User: The target is a glyoxalase/fosfomycin resistance/dioxygenase domain-containing protein from Staphylococcaceae.

Target sequence: MKAVQYFNFQNSLAALNFYEKHLGATNIQRVSGDNEMFNDMPEEFQVPPDFTMNASFEILGERFYCSDTWKNKKIDNSGAIVTFTFDHSNEADKAAAQAFFDKAVEAGCEVTMPLGATEWSEFYGMFNDPFGITWMINAE

Starting minibinder sequence: SEELRRRLRDLMREGGVPEEYREPILERLLRVIRRNPALPAVAEAELERVKGQDPKDGLFEVVLAVAGADFILSQ

The two are predicted to dock like this:
Amino acid sequence: MKAVQYFNFQNSLAALNFYEKHLGATNIQRVSGDNEMFNDMPEEFQVPPDFTMNASFEILGERFYCSDTWKNKKIDNSGAIVTFTFDHSNEADKAAAQAFFDKAVEAGCEVTMPLGATEWSEFYGMFNDPFGITWMINAE
Amino acid sequence: SEELRRRLRDLMREGGVPEEYREPILERLLRVIRRNPALPAVAEAELERVKGQDPKDGLFEVVLAVAGADFILSQ
Repeated sequence: MKAVQYFNFQNSLAALNFYEKHLGATNIQRVSGDNEMFNDMPEEFQVPPDFTMNASFEILGERFYCSDTWKNKKIDNSGAIVTFTFDHSNEADKAAAQAFFDKAVEAGCEVTMPLGATEWSEFYGMFNDPFGITWMINAE
Repeated sequence: SEELRRRLRDLMREGGVPEEYREPILERLLRVIRRNPALPAVAEAELERVKGQDPKDGLFEVVLAVAGADFILSQ
């Protein structure tokens, strides 16, 4: 059994573009509102083509999922934290996490804990992205 | 199941789907549901969750829940 990260966004297409451009997201797959489930429905039951029914993407080797909220309902994702953990002695993982965090800073994400050593972790940091997701780096 | 089919058809009627569209849409949705044995339970759970809500919104939420589960299962 495996847990997966599944986000709801008001605008998943914008989030995916941001993640691809700024946070190193790859292997993006998206099912838009222009799909067979909706295209044969009467117009009043169709969703716009920029609606995201489902998507997946990869950051730092991990796969994430997302979809749009129905009726553009506002959603609060601030209570959940995505944490990347790795062995502090793994220099490749440390370099990748540093690069990821640097990209977030360059993109204007809200840094809530600067990346660096703490009392509990040699390599720890946190930031909020513009789409309401909190990201954490924690070397063990 | 015939109960799941009946509930989906009833939701389409209550949601205002015109008569001529109901069976084609139902068969397409059931085709997706048959892709994986977990999907009937997803549809049934969502039908229960949306009970008492606006039936048009409920229909979209059932479709989205089934499509989302199918997407994850196909990855």

Expert: All structures and outcomes here are computed predictions, not experimental measurements.

User: What is the predicted verdict on the binder change G15->A?

Expert: Neutral; predicted binding is flat. In helix 1, glycine and alanine alike only graze the target's F45, so the added methyl group seems to contribute little. The starting design remains the baseline.

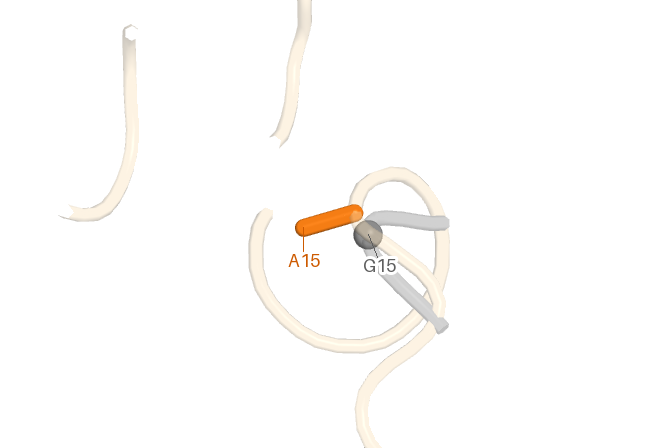
G15->A, with no target residue near enough to draw; close-ups show the old side chain in gray, the new in orange and target residues in blue. The close-ups each come from a single predicted structure, whose polar contacts are dashed; the discussion ignores those that don't recur across predictions.

User: Can V63->M be regarded as beneficial for engaging the target?

Expert: No, it is predicted to be inconsequential. Either residue, in helix 4, rests against the target's M37 and F38. Elsewhere, binder R31 and R35 gain salt bridges to target E36, while binder R28 trades its salt bridge with target D40 for a hydrogen bond to the target's N39 backbone. This brings no net advantage, and valine stays.

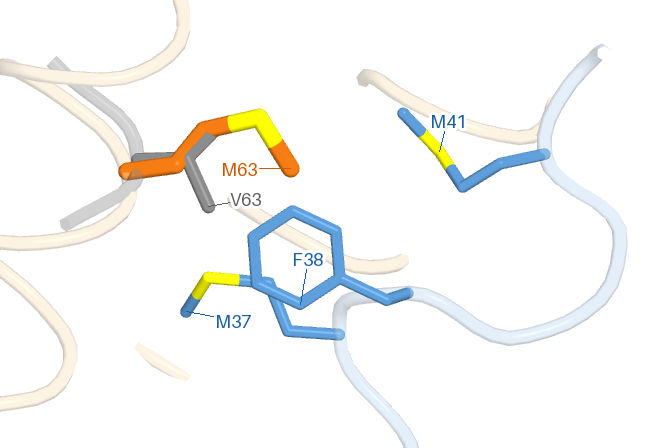
V63->M with target M37, F38 and M41.

User: In which direction does L64->P push binding?

Expert: Sharply downward, in the prediction. Leucine in helix 4 nestles among the target's hydrophobic F51, M53 and W70, whereas the proline variant cannot be placed reliably. Proline probably both strips away that packing and distorts the helix, since it lacks a backbone hydrogen bond donor.

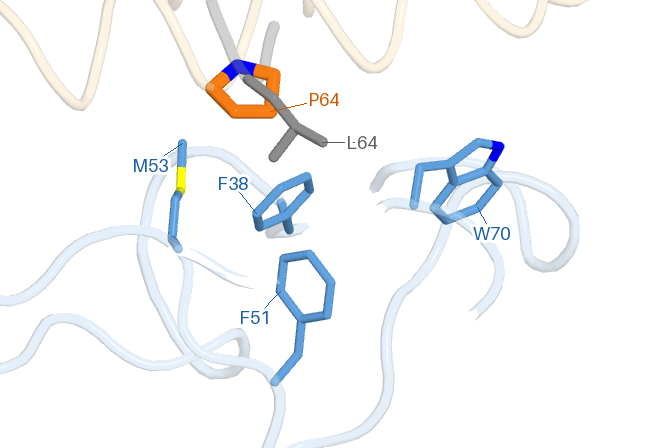
L64->P with target F38, F51, M53 and W70.

User: Does G68->Y improve affinity for the target?

Expert: No, predicted affinity drops. This helix 4 glycine lightly brushes the target's Y6 and N54, and with tyrosine no convincing complex emerges. The gap may be too narrow for an aromatic ring.

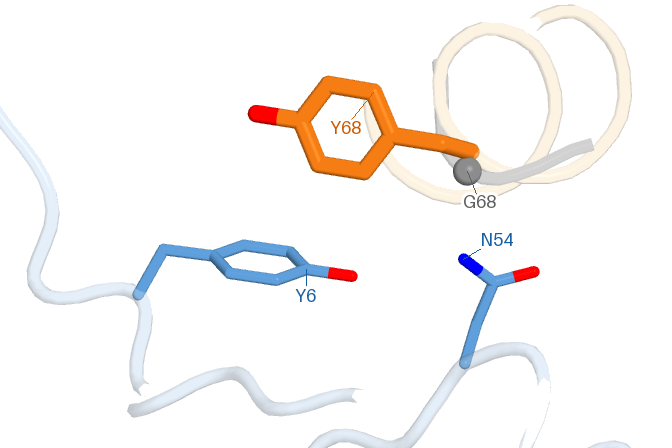
G68->Y with target Y6 and N54.

User: Is P18->I an improvement or a regression over the baseline?

Expert: A predicted regression. The proline sits in a binder loop against the target's P42, and replacing it leaves the binding arrangement uncertain. Isoleucine is also nonpolar, so the loss may reflect proline's shape or its restraint on the loop.

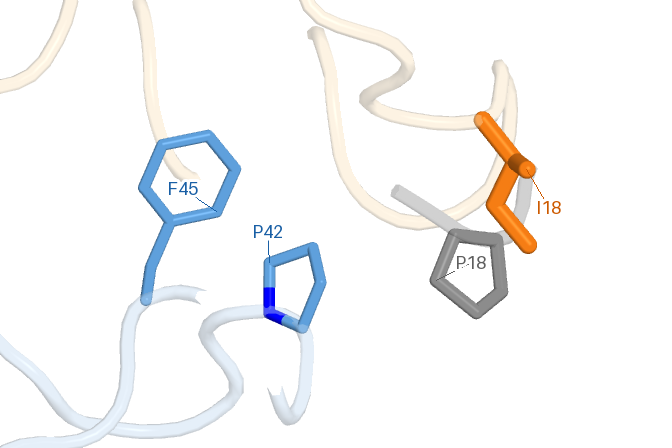
P18->I with target P42 and F45.

User: Does F71->T retain, exceed or fall short of the baseline's binding?

Expert: It is predicted to retain it. Phenylalanine in helix 4 lies across the target's strand residues V31, N54, A55, S56 and Y65. Threonine keeps the Y65 contact and hydrogen bonds to N54. Binder Y21 also gains a hydrogen bond to the target's D40 backbone, and binder I72 reaches target V4. These gains may offset the lost ring, but the change is not carried forward.

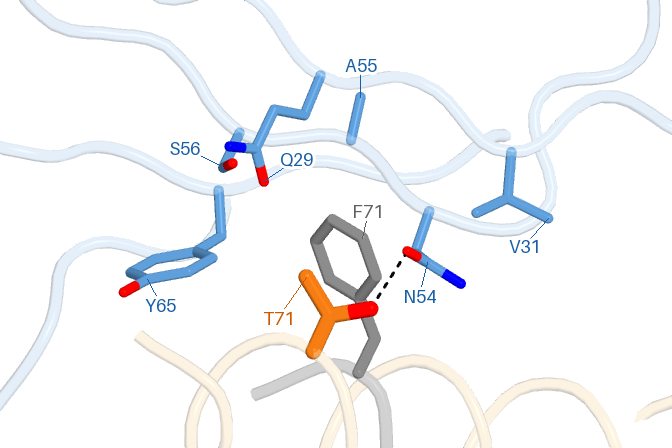
F71->T with target Q29, V31, N54, A55, S56 and Y65.

User: What verdict would you give the V32->I trial?

Expert: Neutral; computed binding is level. Both side chains touch the target's M37 from helix 2, so the extra carbon finds no new partner. Binder D57 loses its packing against target K71, with no evident cost. Valine stays.

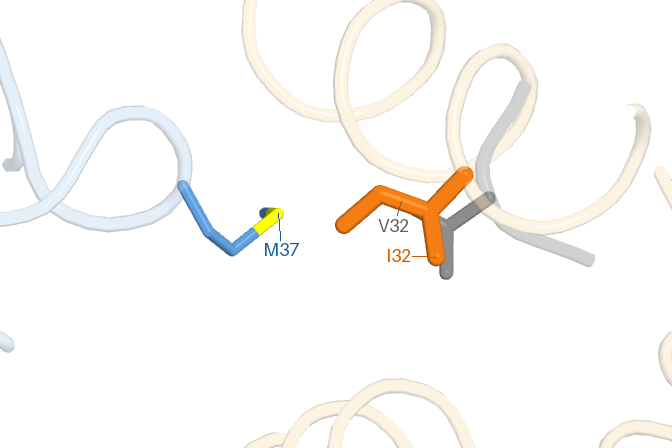
V32->I with target M37.

User: Is G15->I beneficial for engaging the target?

Expert: No, it is predicted to be detrimental. Glycine only skims the target's F45, and the isoleucine variant has no dependable bound position. Since alanine is tolerated, a larger, branched side chain probably crowds this part of helix 1.

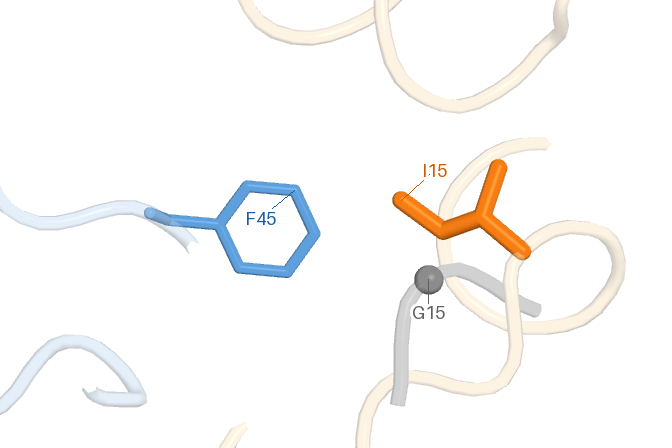
G15->I with target F45.

User: Which way does A67->Y move binding?

Expert: Nowhere; modelled binding stays put. Alanine in helix 4 scarcely reaches the target's M53 and N54. Tyrosine leans on target M37 and M53, and binder F71 picks up target Q29. The contacts do not explain why this extra packing brings no gain, and the baseline keeps alanine.

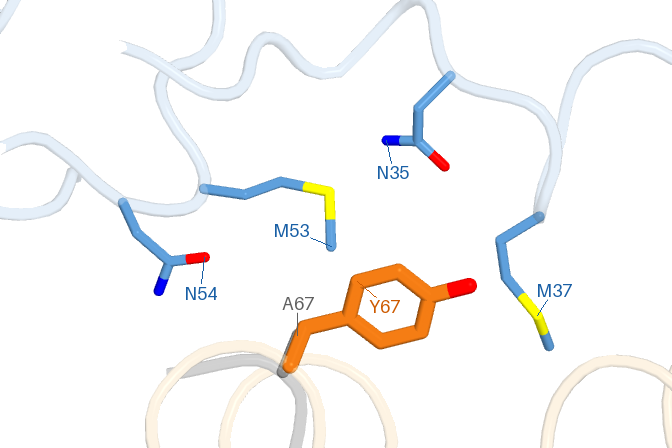
A67->Y with target N35, M37, M53 and N54.

User: Does affinity improve with V17->K?

Expert: No, it is expected to fall. This loop valine sits against the target's F45, and with lysine the binder finds no clear placement. Putting a charge at a hydrophobic contact is a plausible cause.

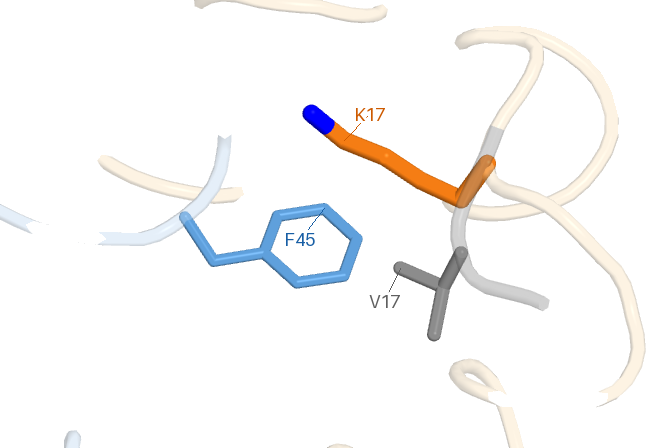
V17->K with target F45.

User: Compared with the baseline, is G68->S an improvement or a regression?

Expert: Neither; it is predicted to perform on par. Where glycine hardly meets the target's Y6 and N54, serine touches Y6 and hydrogen bonds to it. A small side chain apparently fits where tyrosine does not, though the new bond may only repay the cost of displacing water. Glycine stays.

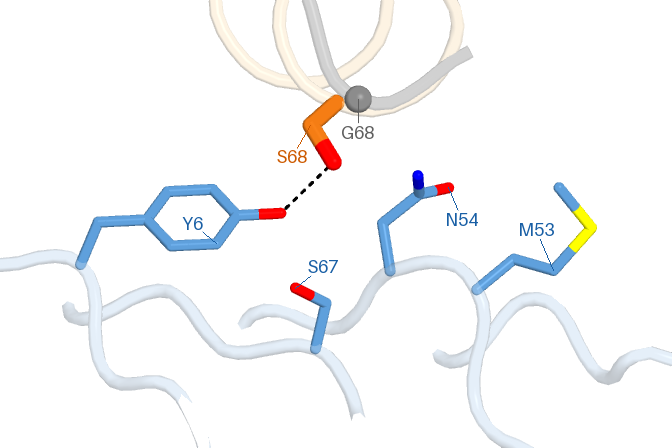
G68->S with the target's Y6, M53, N54 and S67.

User: Does V17->W match, exceed or fall short of the baseline?

Expert: It matches it in predicted binding. Tryptophan keeps valine's contact with target F45 and adds M41 and P42. However, binder K56 loses its hydrogen bond to the target's E44 backbone, and binder D57 and L64 lose their packing against target K71 and M53, respectively. Gains and losses seem to cancel, and valine stays.

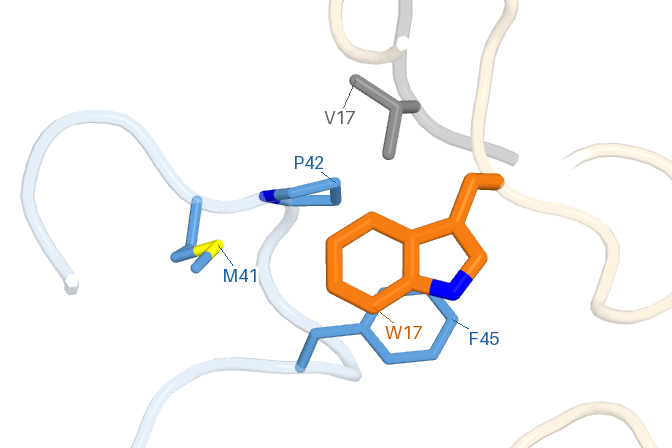
V17->W with target M41, P42 and F45.

User: What is the verdict on L64->V?

Expert: Unfavourable; predicted binding goes down. Leucine's fit against target F51, M53 and W70 gives way to an uncertain complex. Valine is shorter and less suited to a helix, so it may fail to fill the site, though it does less harm than proline.

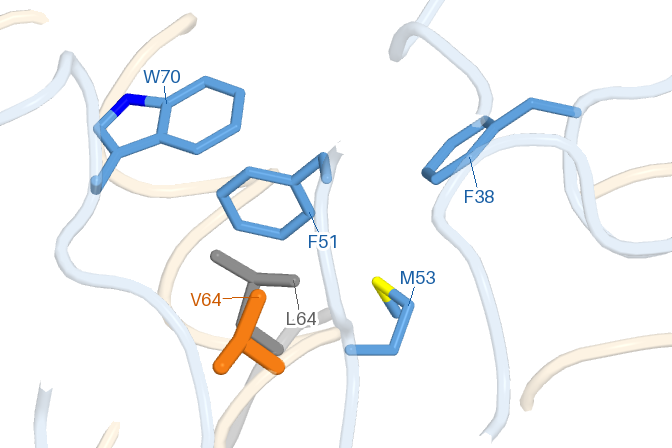
L64->V with target F38, F51, M53 and W70.

User: Can F71->I be counted as beneficial?

Expert: No, the prediction is that it is detrimental. The ring that covers the target's strands around N54 and Y65 is gone, and no reliable bound structure emerges. Threonine is tolerated, so ring loss alone cannot be the reason. Perhaps isoleucine gives up that packing without offering threonine's compensating hydrogen bond.

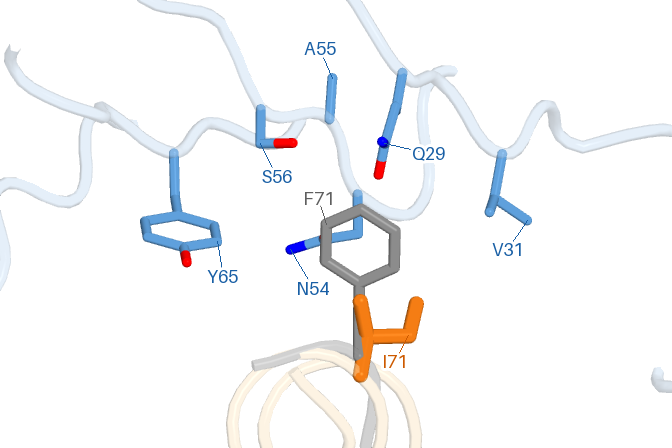
F71->I with target Q29, V31, N54, A55, S56 and Y65.

User: In which direction does I25->F push binding?

Expert: Strongly upward, in the prediction. From helix 2, isoleucine reaches only the target's M41, while phenylalanine lies against M37, F38 and M41. Binder V17 now meets target M41 too. The broad ring probably fills a hydrophobic hollow in this target loop, where methionines and another aromatic ring make good partners. The F25 variant becomes the baseline.

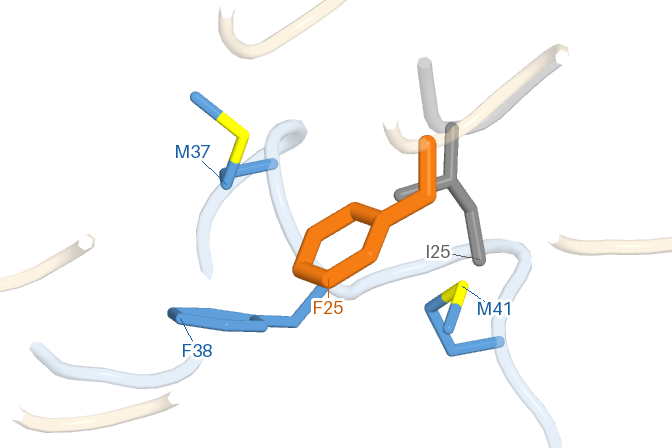
I25->F with target M37, F38 and M41.

User: Does D57->M improve affinity over this baseline?

Expert: No, computed affinity drops. Aspartate in helix 4 hydrogen bonds to the target's W70 and forms a salt bridge with its K71. Methionine still touches both but makes neither polar interaction, and binder L64 loses contact with target W70. Charge pairing and hydrogen bonding appear to matter more here than nonpolar bulk, so aspartate stays.

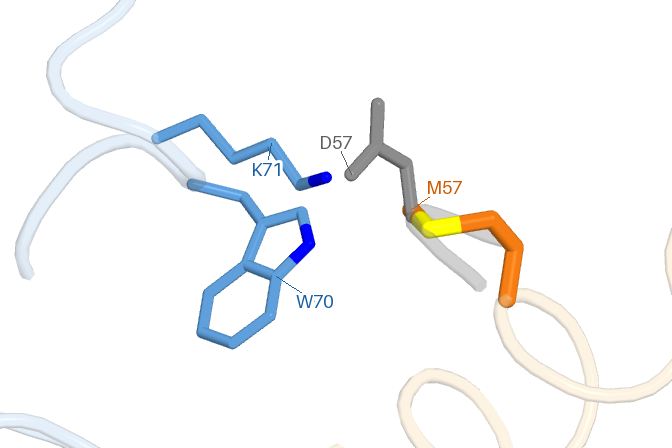
D57->M with target W70 and K71.

User: Is K56->F an improvement or a regression?

Expert: Neither; predicted binding is on par with the baseline. Lysine in helix 4 lies along the target's F45 and hydrogen bonds to its E44 backbone. Phenylalanine keeps only the F45 contact, which suggests that the bond is dispensable or that ring packing makes up for it. Lysine stays.

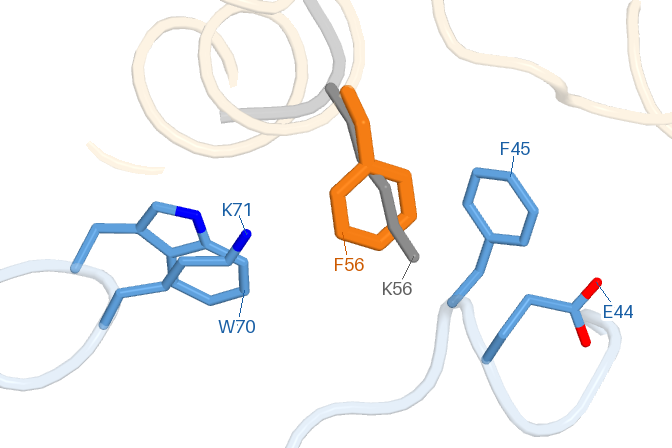
K56->F with target E44, F45, W70 and K71.

User: Does A67->M retain, exceed or fall short of the baseline's binding?

Expert: It is predicted to exceed it. In this baseline, alanine makes a backbone hydrogen bond to target N54; methionine instead extends to target M37 and M53. Tyrosine reaches the same residues without benefit, so a flexible, nonpolar chain may fit better between them. The comparison is imperfect, because the tyrosine trial lacks binder F25. M67 joins the baseline.

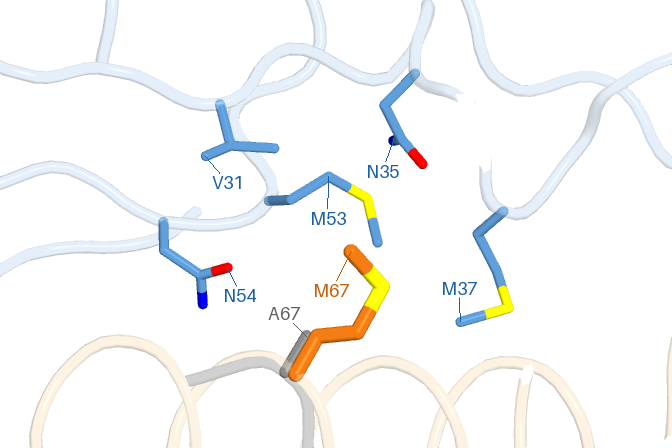
A67->M with target V31, N35, M37, M53 and N54.

User: Which design is best overall?

Expert: The one carrying I25->F and A67->M, whose predicted binding is far better than the start's and whose interface is modelled with confidence.

Final sequence: SEELRRRLRDLMREGGVPEEYREPFLERLLRVIRRNPALPAVAEAELERVKGQDPKDGLFEVVLAVMGADFILSQ

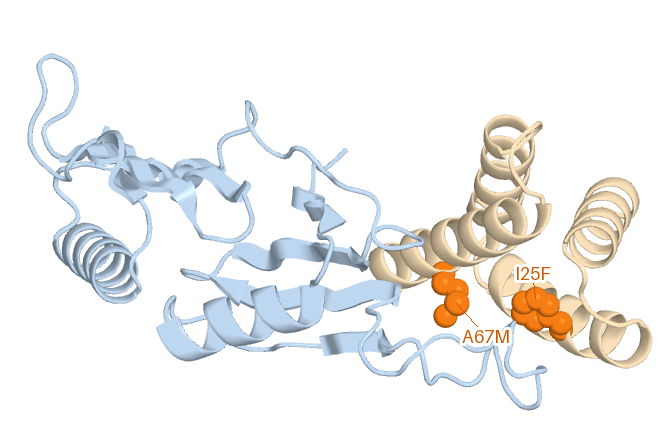
The whole final complex, with the target pale blue, the binder pale orange and the side chains changed by I25->F and A67->M as orange spheres.

User: What does this target want from a binder?

Expert: The predictions favour close hydrophobic packing around the target's M37, F38, M41 and M53, supplied by an aromatic ring at binder position 25 and a flexible methionine at 67. They also favour leucine at binder position 64 against target F51, M53 and W70, proline at 18 against target P42, and a nonpolar residue at 17 against target F45. Binder F60 contacts target F38, F45, V47 and W70, though no trial tests it.

Polar groups suit places where they have a partner. Binder D57 pairs with target W70 and K71, and binder position 71 accepts either phenylalanine across the target's strands or threonine bonded to target N54.

On the binder, the predictions argue against bulky residues at 15 and 68, lysine at 17, isoleucine at 18 or 71, methionine at 57, and valine or especially proline at 64. Extra contacts alone often leave predicted binding unchanged; the favoured changes add hydrophobic packing while preserving the interface around them.